The target is a CENP-V/GFA domain-containing protein from Aulographales, possibly a single domain of the full protein. The site spans strands carrying Y64, I91, M116, R135 and V137, a loop with T111, F112 and F113, and a helix with H142. The structures were modelled, so every effect on binding below is a prediction.

Target sequence: MSEQKHEPVLPAEDPDAPKYTYTGNCHCAANVFTADFTSGPNEGAQATCCNCSICSKNGDHFVYTKDANVTFLKGGIDNGLTKYEFGPKRIAHYFCPTCGTSMCARSVDPTFFPGMTALNVRAFKDIDMQAVALRQVNGKAHGDPYPH

Starting nanobody: EVQLVESGGGLVQAGDSLRLSCTASGRLSGNRADAWFRQAPGKEREFVSVIMAALGVTDYADSVRGRFSISADSAKNTVYLQMNSLKPEDTAVYYCAVDQFLPFFFARLAEVYDHWGQGTQVTVSS

Predicted complex (target, then binder):
Amino acid sequence: MSEQKHEPVLPAEDPDAPKYTYTGNCHCAANVFTADFTSGPNEGAQATCCNCSICSKNGDHFVYTKDANVTFLKGGIDNGLTKYEFGPKRIAHYFCPTCGTSMCARSVDPTFFPGMTALNVRAFKDIDMQAVALRQVNGKAHGDPYPH
Amino acid sequence: EVQLVESGGGLVQAGDSLRLSCTASGRLSGNRADAWFRQAPGKEREFVSVIMAALGVTDYADSVRGRFSISADSAKNTVYLQMNSLKPEDTAVYYCAVDQFLPFFFARLAEVYDHWGQGTQVTVSS
Repeated sequence: MSEQKHEPVLPAEDPDAPKYTYTGNCHCAANVFTADFTSGPNEGAQATCCNCSICSKNGDHFVYTKDANVTFLKGGIDNGLTKYEFGPKRIAHYFCPTCGTSMCARSVDPTFFPGMTALNVRAFKDIDMQAVALRQVNGKAHGDPYPH
Repeated sequence: EVQLVESGGGLVQAGDSLRLSCTASGRLSGNRADAWFRQAPGKEREFVSVIMAALGVTDYADSVRGRFSISADSAKNTVYLQMNSLKPEDTAVYYCAVDQFLPFFFARLAEVYDHWGQGTQVTVSS
């Protein structure tokens, strides 16, 4: 068998450009988004499962992309989701005030990963949760104590 | 197997600049984090900087922000740490590290990094 060099498929000359689009919504569908990934949860990206207080209560399983790769078709960060901050208020969590679905989180600290969105994979439509690899992270050990 | 080799350490005077390099070999995902940590004698290893080059994302410890700059050359599988305005408290062994599974908000935690270099000594004299 000959070794064959693969030529890039034009016009995608940026190997890091997002290739996969996911759609998600809260249970009541007041908030609907698309999110683009270079590699999404069904393409091998690990979803982060943190044991910190908020993530434990929400059941968040986060995958990450840039803010620019997340588009809300209905509702969203400024228009339909409720922002929740606690403790040092570095990370804001966003949930639907009508149905309670935990949708995403973003840094509100300009010195800490600005422009990144953590998306709860449980909000993705038609996600194959059995294909999602989980990464356990001990966030409880590294944050300020939170009594609840 | 991923192997990381640091270079560029040395003895310099306060106010000088130094550039560290970390070259990786083996199979590496483009969607990874490349980080620098440092450890002074008798102290715990501490985060210095991280780059997730595929996403154009960087982060710095507060103690080095504005003085240090991290960059990557993906064609050479090499990550650089440009250290300007060096101070005696920057004296440490500097380690590069890789997480092949993007750590994002957890990038400052040494425990998420699977691969580490042997370290290169940086000594800043007054």

Numbering runs sequentially along each chain, without an antibody numbering scheme. Every mutation was in the nanobody, and the residues named as contacts are the target's. Each candidate was built on and compared with the parent sequence, meaning the best design up to then.

The first candidate combined F101->Y and R108->F in CDR3, where F101 lay against target Q46 and R108 against F112. Predicted affinity hardly moved. Y101 kept Q46, so its hydroxyl seemed to add little, while F108 traded F112 for H142 and binder A107 lost F113.

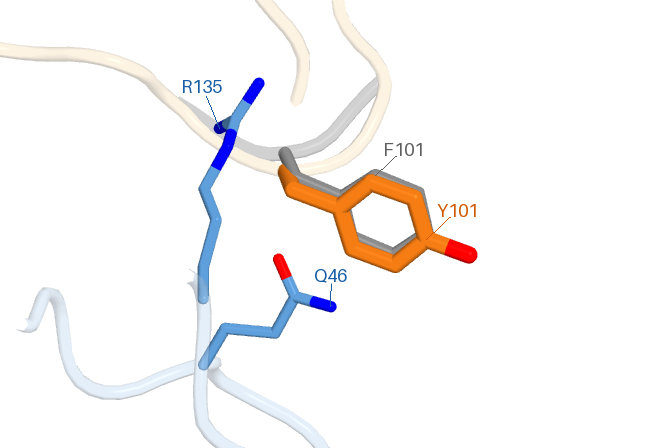
F101->Y beside target Q46 and R135, with the old side chain gray, the new one orange and target residues blue. Each close-up shows one of several predicted models, with close polar atoms joined by dashes; the discussion ignores those that don't recur across predictions.

Next came V57->T in CDR2 and F106->Y in CDR3. V57 touched target F113 and M116, and F106 touched T48, C50 and V137. The pair was predicted to be tolerated. Both replacements were similar in shape to the originals: Y106 kept all three partners, and T57 kept F113. Binder E111 lost its hydrogen bond to H142.

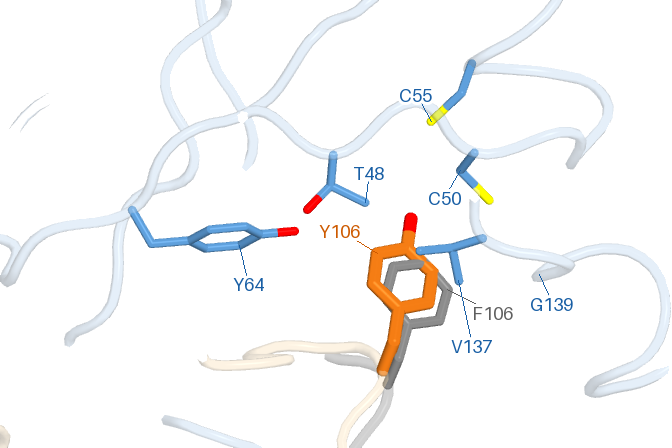
F106->Y with target T48, C50, Y64 and V137.

G56->K in CDR2 was paired with F104->L in CDR3. G56 only grazed target K66, while F104 rested on Y64 and M116. The modelled interaction stayed about as strong. K56 found no lasting partner, and L104 kept both contacts and added F113, suggesting that this spot did not require a ring.

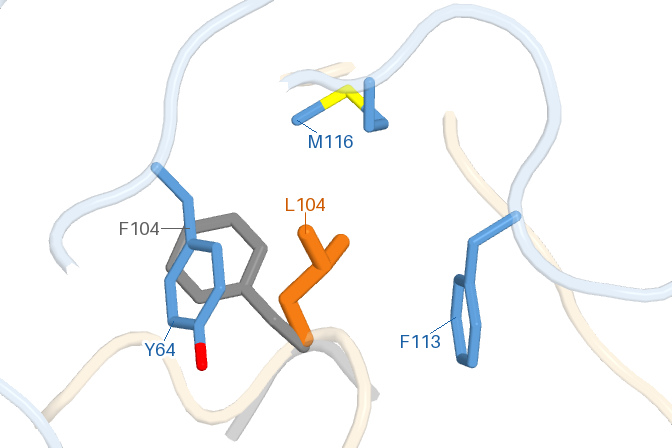
F104->L among target Y64, F113 and M116.

F105->D and V112->D put two acids into CDR3. F105 sat among target Y64, I91, F112 and F113, and the backbone of V112 hydrogen-bonded to R135. Predicted affinity was essentially unchanged. D112 kept the backbone bond, but D105 had no stable contact. The nanobody shifted, and new contacts from its N31 and L55 may have compensated.

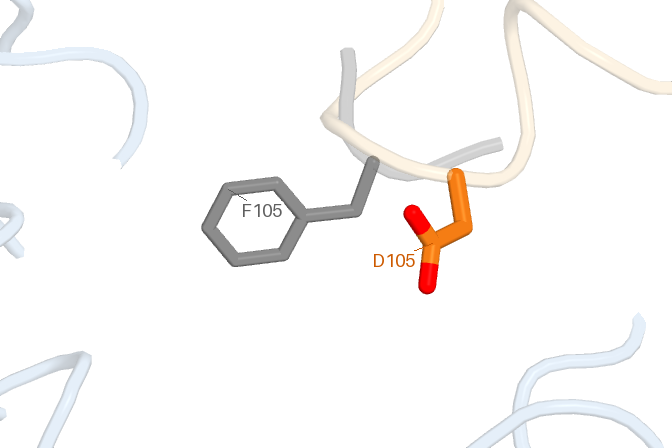
F105->D, with the old binder laid onto the new pose and no target residue close enough to draw.

Another candidate carried V57->M and F104->K, at positions that touched target F113 and M116, and Y64 and M116, respectively. It was a poorer predicted binder. Both kept their partners, but the pose moved and binder L55 lost its backbone bond to K66. A charge in a nonpolar patch may have been costly, though methionine could share the blame.

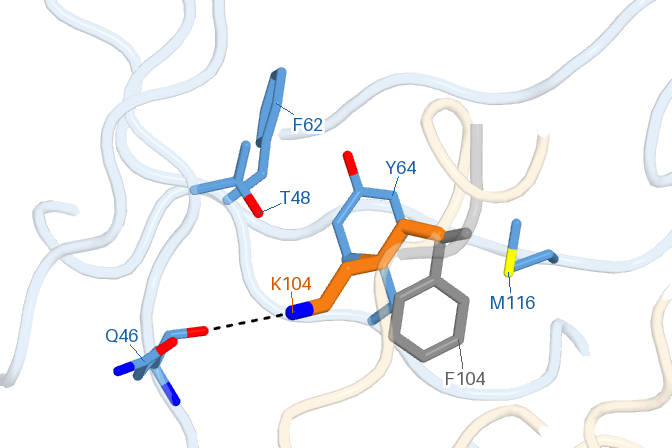
F104->K near target Q46, T48, F62, Y64 and M116.

F104->V was then combined with L109->F in CDR3. F104 leaned on target Y64 and M116, and L109 on H142 alone. Predicted affinity rose, and this became the parent sequence. V104 added F113, F109 spread across V137, G139 and H142, and binder F105 gained A105 and A118. The smaller 104 may have let its neighbor settle in while the ring at 109 covered more surface, but neither was tested alone.

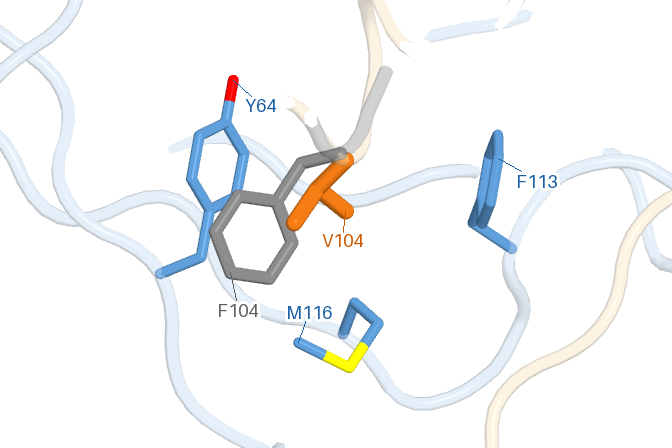
F104->V with target Y64, F113 and M116.

L102->M and F105->I followed in CDR3. L102 brushed target Y64 and R135, whereas F105 now touched Y64, I91, A105, R106, F112, F113 and A118. The modelled interaction got weaker. M102 stayed peripheral, I105 kept only Y64, F112 and F113, and the pose shifted. Isoleucine probably could not fill the space that the ring had occupied.

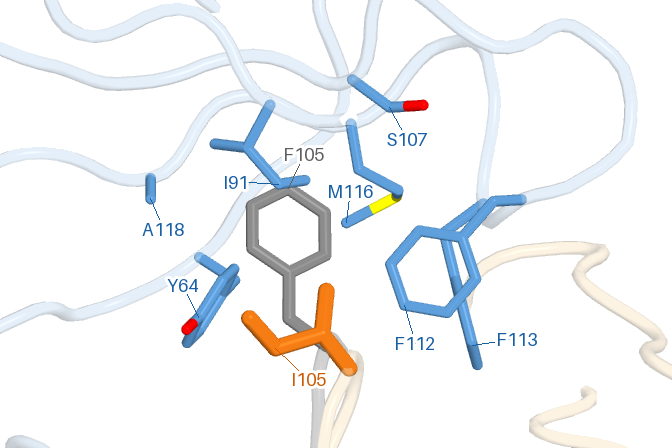
F105->I among target Y64, I91, F112, F113 and A118.

M52->N in CDR2 came with R108->I. M52 lay on target F113, and R108 on F112, close to the like-charged R90. These mutations were expected to reduce affinity. I108 kept F112 without the charge, but N52 made no lasting contact, and binder A107 lost F113 and F109 lost G139. Thinner nonpolar cover over F113 was a plausible cause.

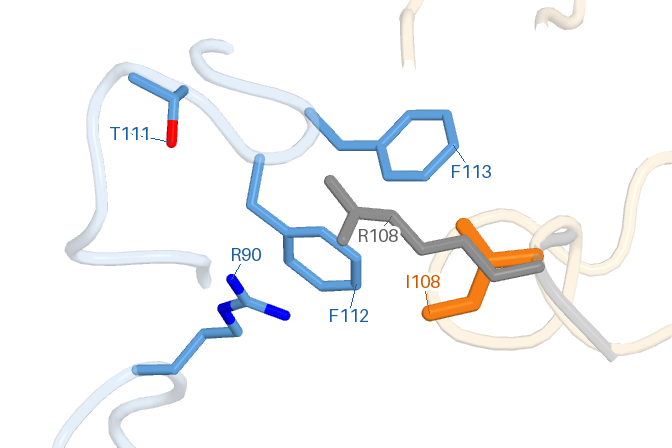
R108->I near target R90, T111, F112 and F113.

L102->Q and F106->G altered the residue skimming target Y64 and R135 and the ring lying on T48, C50 and V137. Predicted affinity held level. Q102 only grazed Y64, G106 had no stable partner, and the contacts of binder F105 rearranged. Despite its several contacts, the ring at 106 appeared dispensable.

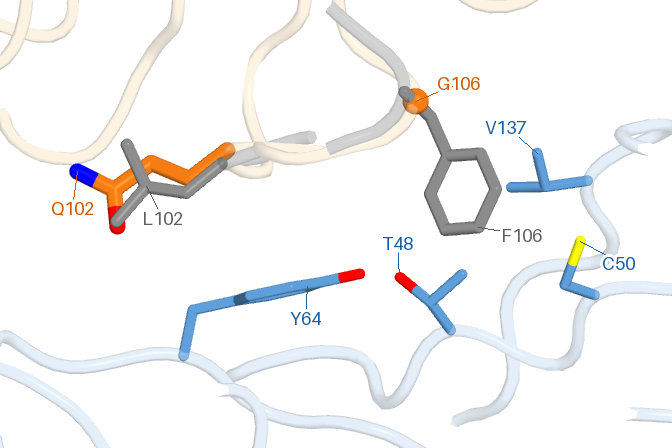
F106->G and L102->Q with target T48, C50, Y64 and V137.

F101->A and F109->H came next. F101 touched target Q46 and made a backbone hydrogen bond to R135, while F109 covered V137, G139 and H142. The combination was predicted to be tolerated. A101 hardly reached its partners and H109 kept only H142, though binder N31 gained a hydrogen bond to S39. Neither phenylalanine seemed essential.

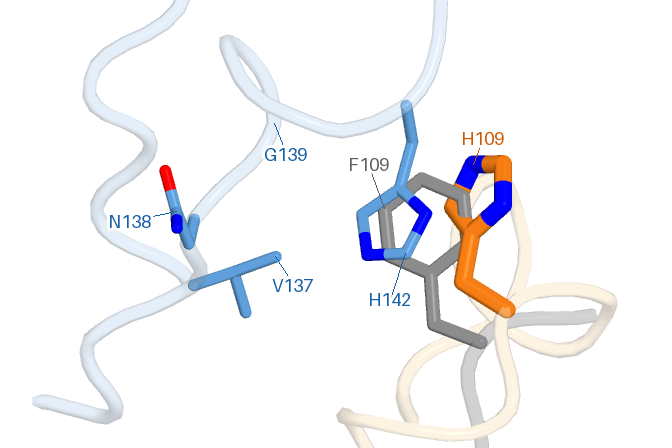
F109->H beside target V137, N138, G139 and H142.

V104->I was tried with E111->H in CDR3. V104 touched target Y64, F113 and M116, and E111 both contacted and hydrogen-bonded to H142. Predicted affinity fell. I104 lost F113, while H111 kept the bond and added N138. A poorer fit at 104 or the lost negative charge might have been responsible, but the contacts did not settle it.

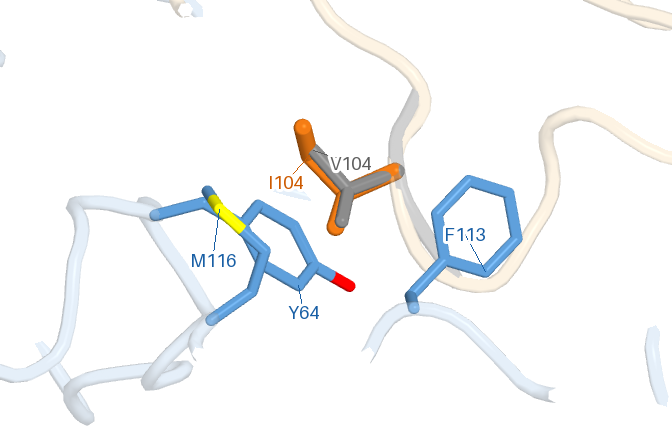
V104->I with target Y64, F113 and M116.

F105->G and E111->Q removed the ring nestled among target Y64, I91, F112 and F113 and neutralized the partner of H142. The candidate was a far poorer predicted binder. No reliable pose emerged, so its contacts could not be read. Replacing such a well-surrounded side chain with flexible glycine was the likelier cause.

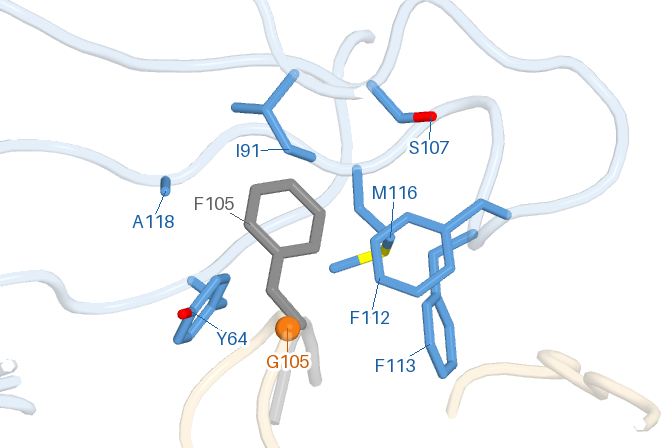
F105->G laid onto the earlier design's pose, with target Y64, I91, F112 and F113.

D99->Q in CDR3 was combined with F105->D. D99 formed a salt bridge with target R135, and F105 occupied the hydrophobic cluster around Y64. The pair was predicted to be severely damaging. Both new residues made only glancing contact, and the pose shifted. Since D105 had been tolerated earlier, the lost salt bridge, the different parent sequence or the absence of D112 may have made the difference.

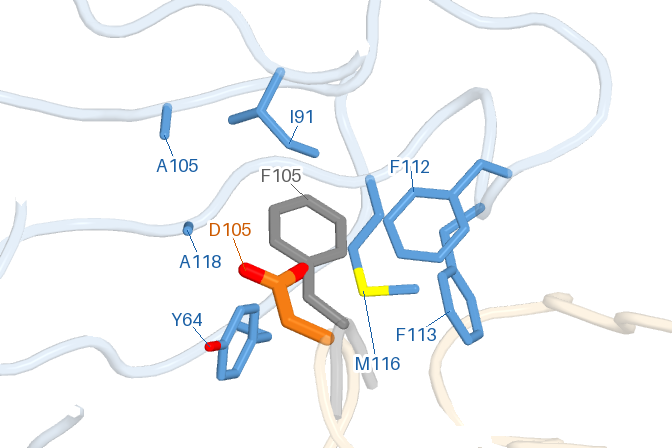
F105->D among target Y64, I91, F112, F113 and M116.

F106->S was paired with V112->I. F106 lay on target T48, C50 and V137, while V112 met R135 through its backbone. This was expected to enhance affinity, and both mutations passed into the parent sequence. S106 kept only V137. I112 retained the backbone bond and also pressed against R135, as did binder F101. Extra packing along the arginine may have helped, although the two mutations were not separated.

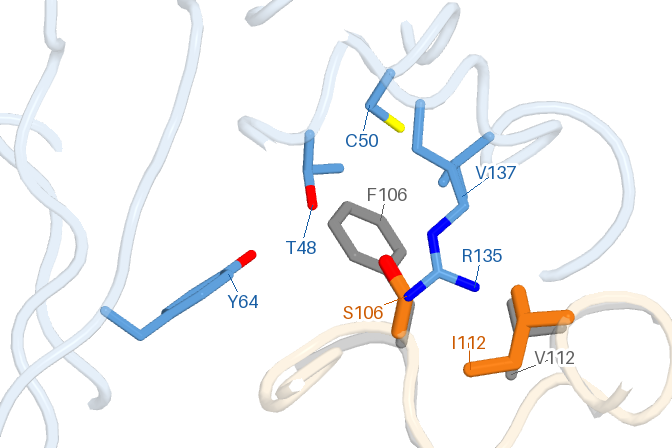
F106->S and V112->I with target T48, C50, Y64, R135 and V137.

F101->L and F105->M replaced two rings, one on target Q46 and R135, the other on Y64, I91, R106, S107, F112, F113, M116 and A118. The modelled interaction got much weaker. L101 kept both partners, but M105 retained only Y64, I91, F112 and F113. That pointed to position 105, where a flexible chain probably substituted poorly for a flat ring.

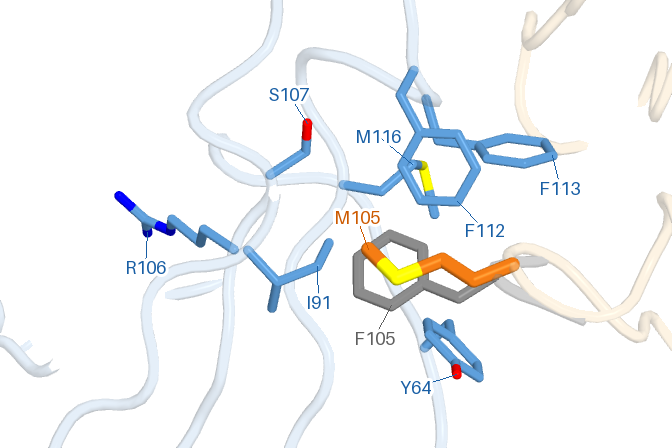
F105->M among target Y64, I91, R106, S107, F112, F113 and M116.

G30->R in CDR1 came with F101->R. G30 had no regular partner, and F101 rested on target Q46 and R135. Predicted affinity stayed about the same. R30 reached P15, and R101 kept both contacts while bringing a like charge near R135. Small gains and losses may have cancelled.

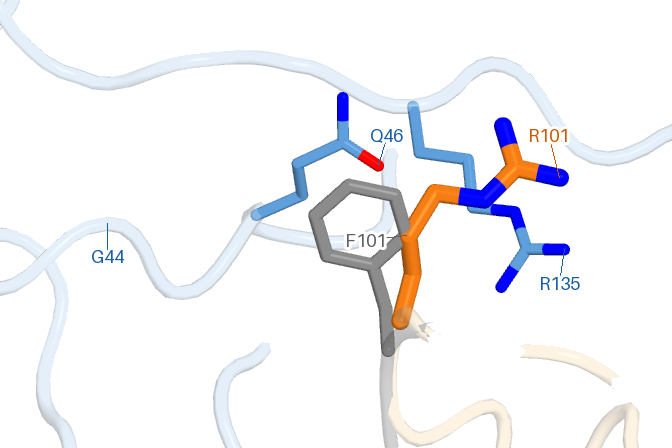
F101->R near target G44, Q46 and R135.

A53->W and V57->M both lay in CDR2, where A53 grazed target D16 and V57 touched F113 and M116. The result was a poorer predicted binder. W53 found no stable partner, while M57 added P114 and other contacts appeared elsewhere. The contacts did not explain the decline, though M57 had now featured in two weaker candidates.

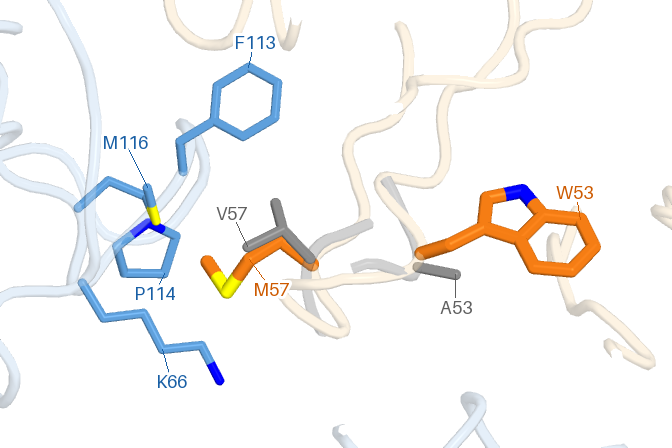
V57->M and A53->W with target K66, F113, P114 and M116.

The best design carried F104->V, F106->S, L109->F and V112->I. It was a far better predicted binder than the start, with a confidently modelled interface.

Final nanobody: EVQLVESGGGLVQAGDSLRLSCTASGRLSGNRADAWFRQAPGKEREFVSVIMAALGVTDYADSVRGRFSISADSAKNTVYLQMNSLKPEDTAVYYCAVDQFLPVFSARFAEIYDHWGQGTQVTVSS

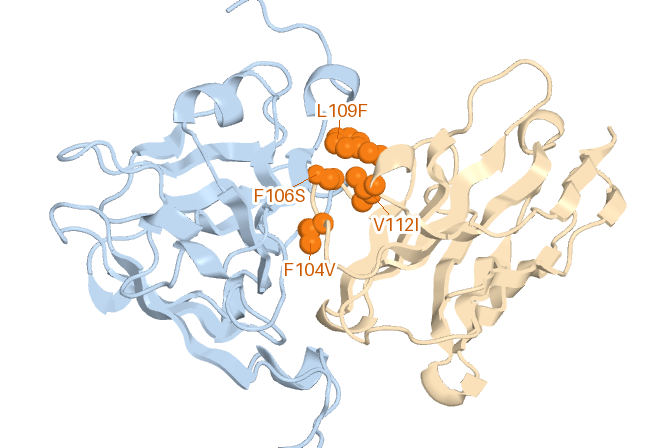
The final complex, target pale blue and binder pale orange, with side chains that differ from the start as orange spheres.

For this target, the predictions favor phenylalanine at binder position 105, set among target Y64, I91, F112 and F113, with a compact valine beside it at 104. They favor keeping binder V50, M52 and V57 as nonpolar cover for target F113. Around target R135, the preferred arrangement was an acid at binder 99 and isoleucine at 112. Binder F109 and E111 suited the H142 region, though histidine was tolerated at 109. Binder positions 101 and 106 accepted varied side chains, and a small one sufficed at 106.

The predictions argue against replacing F105, which was tolerated only once and in a shifted pose. Lysine or isoleucine at 104, asparagine at 52, methionine at 57, and loss of the acid at 99 or 111 also appeared only in weaker candidates. Because all mutations came in pairs, each of these preferences remains an inference.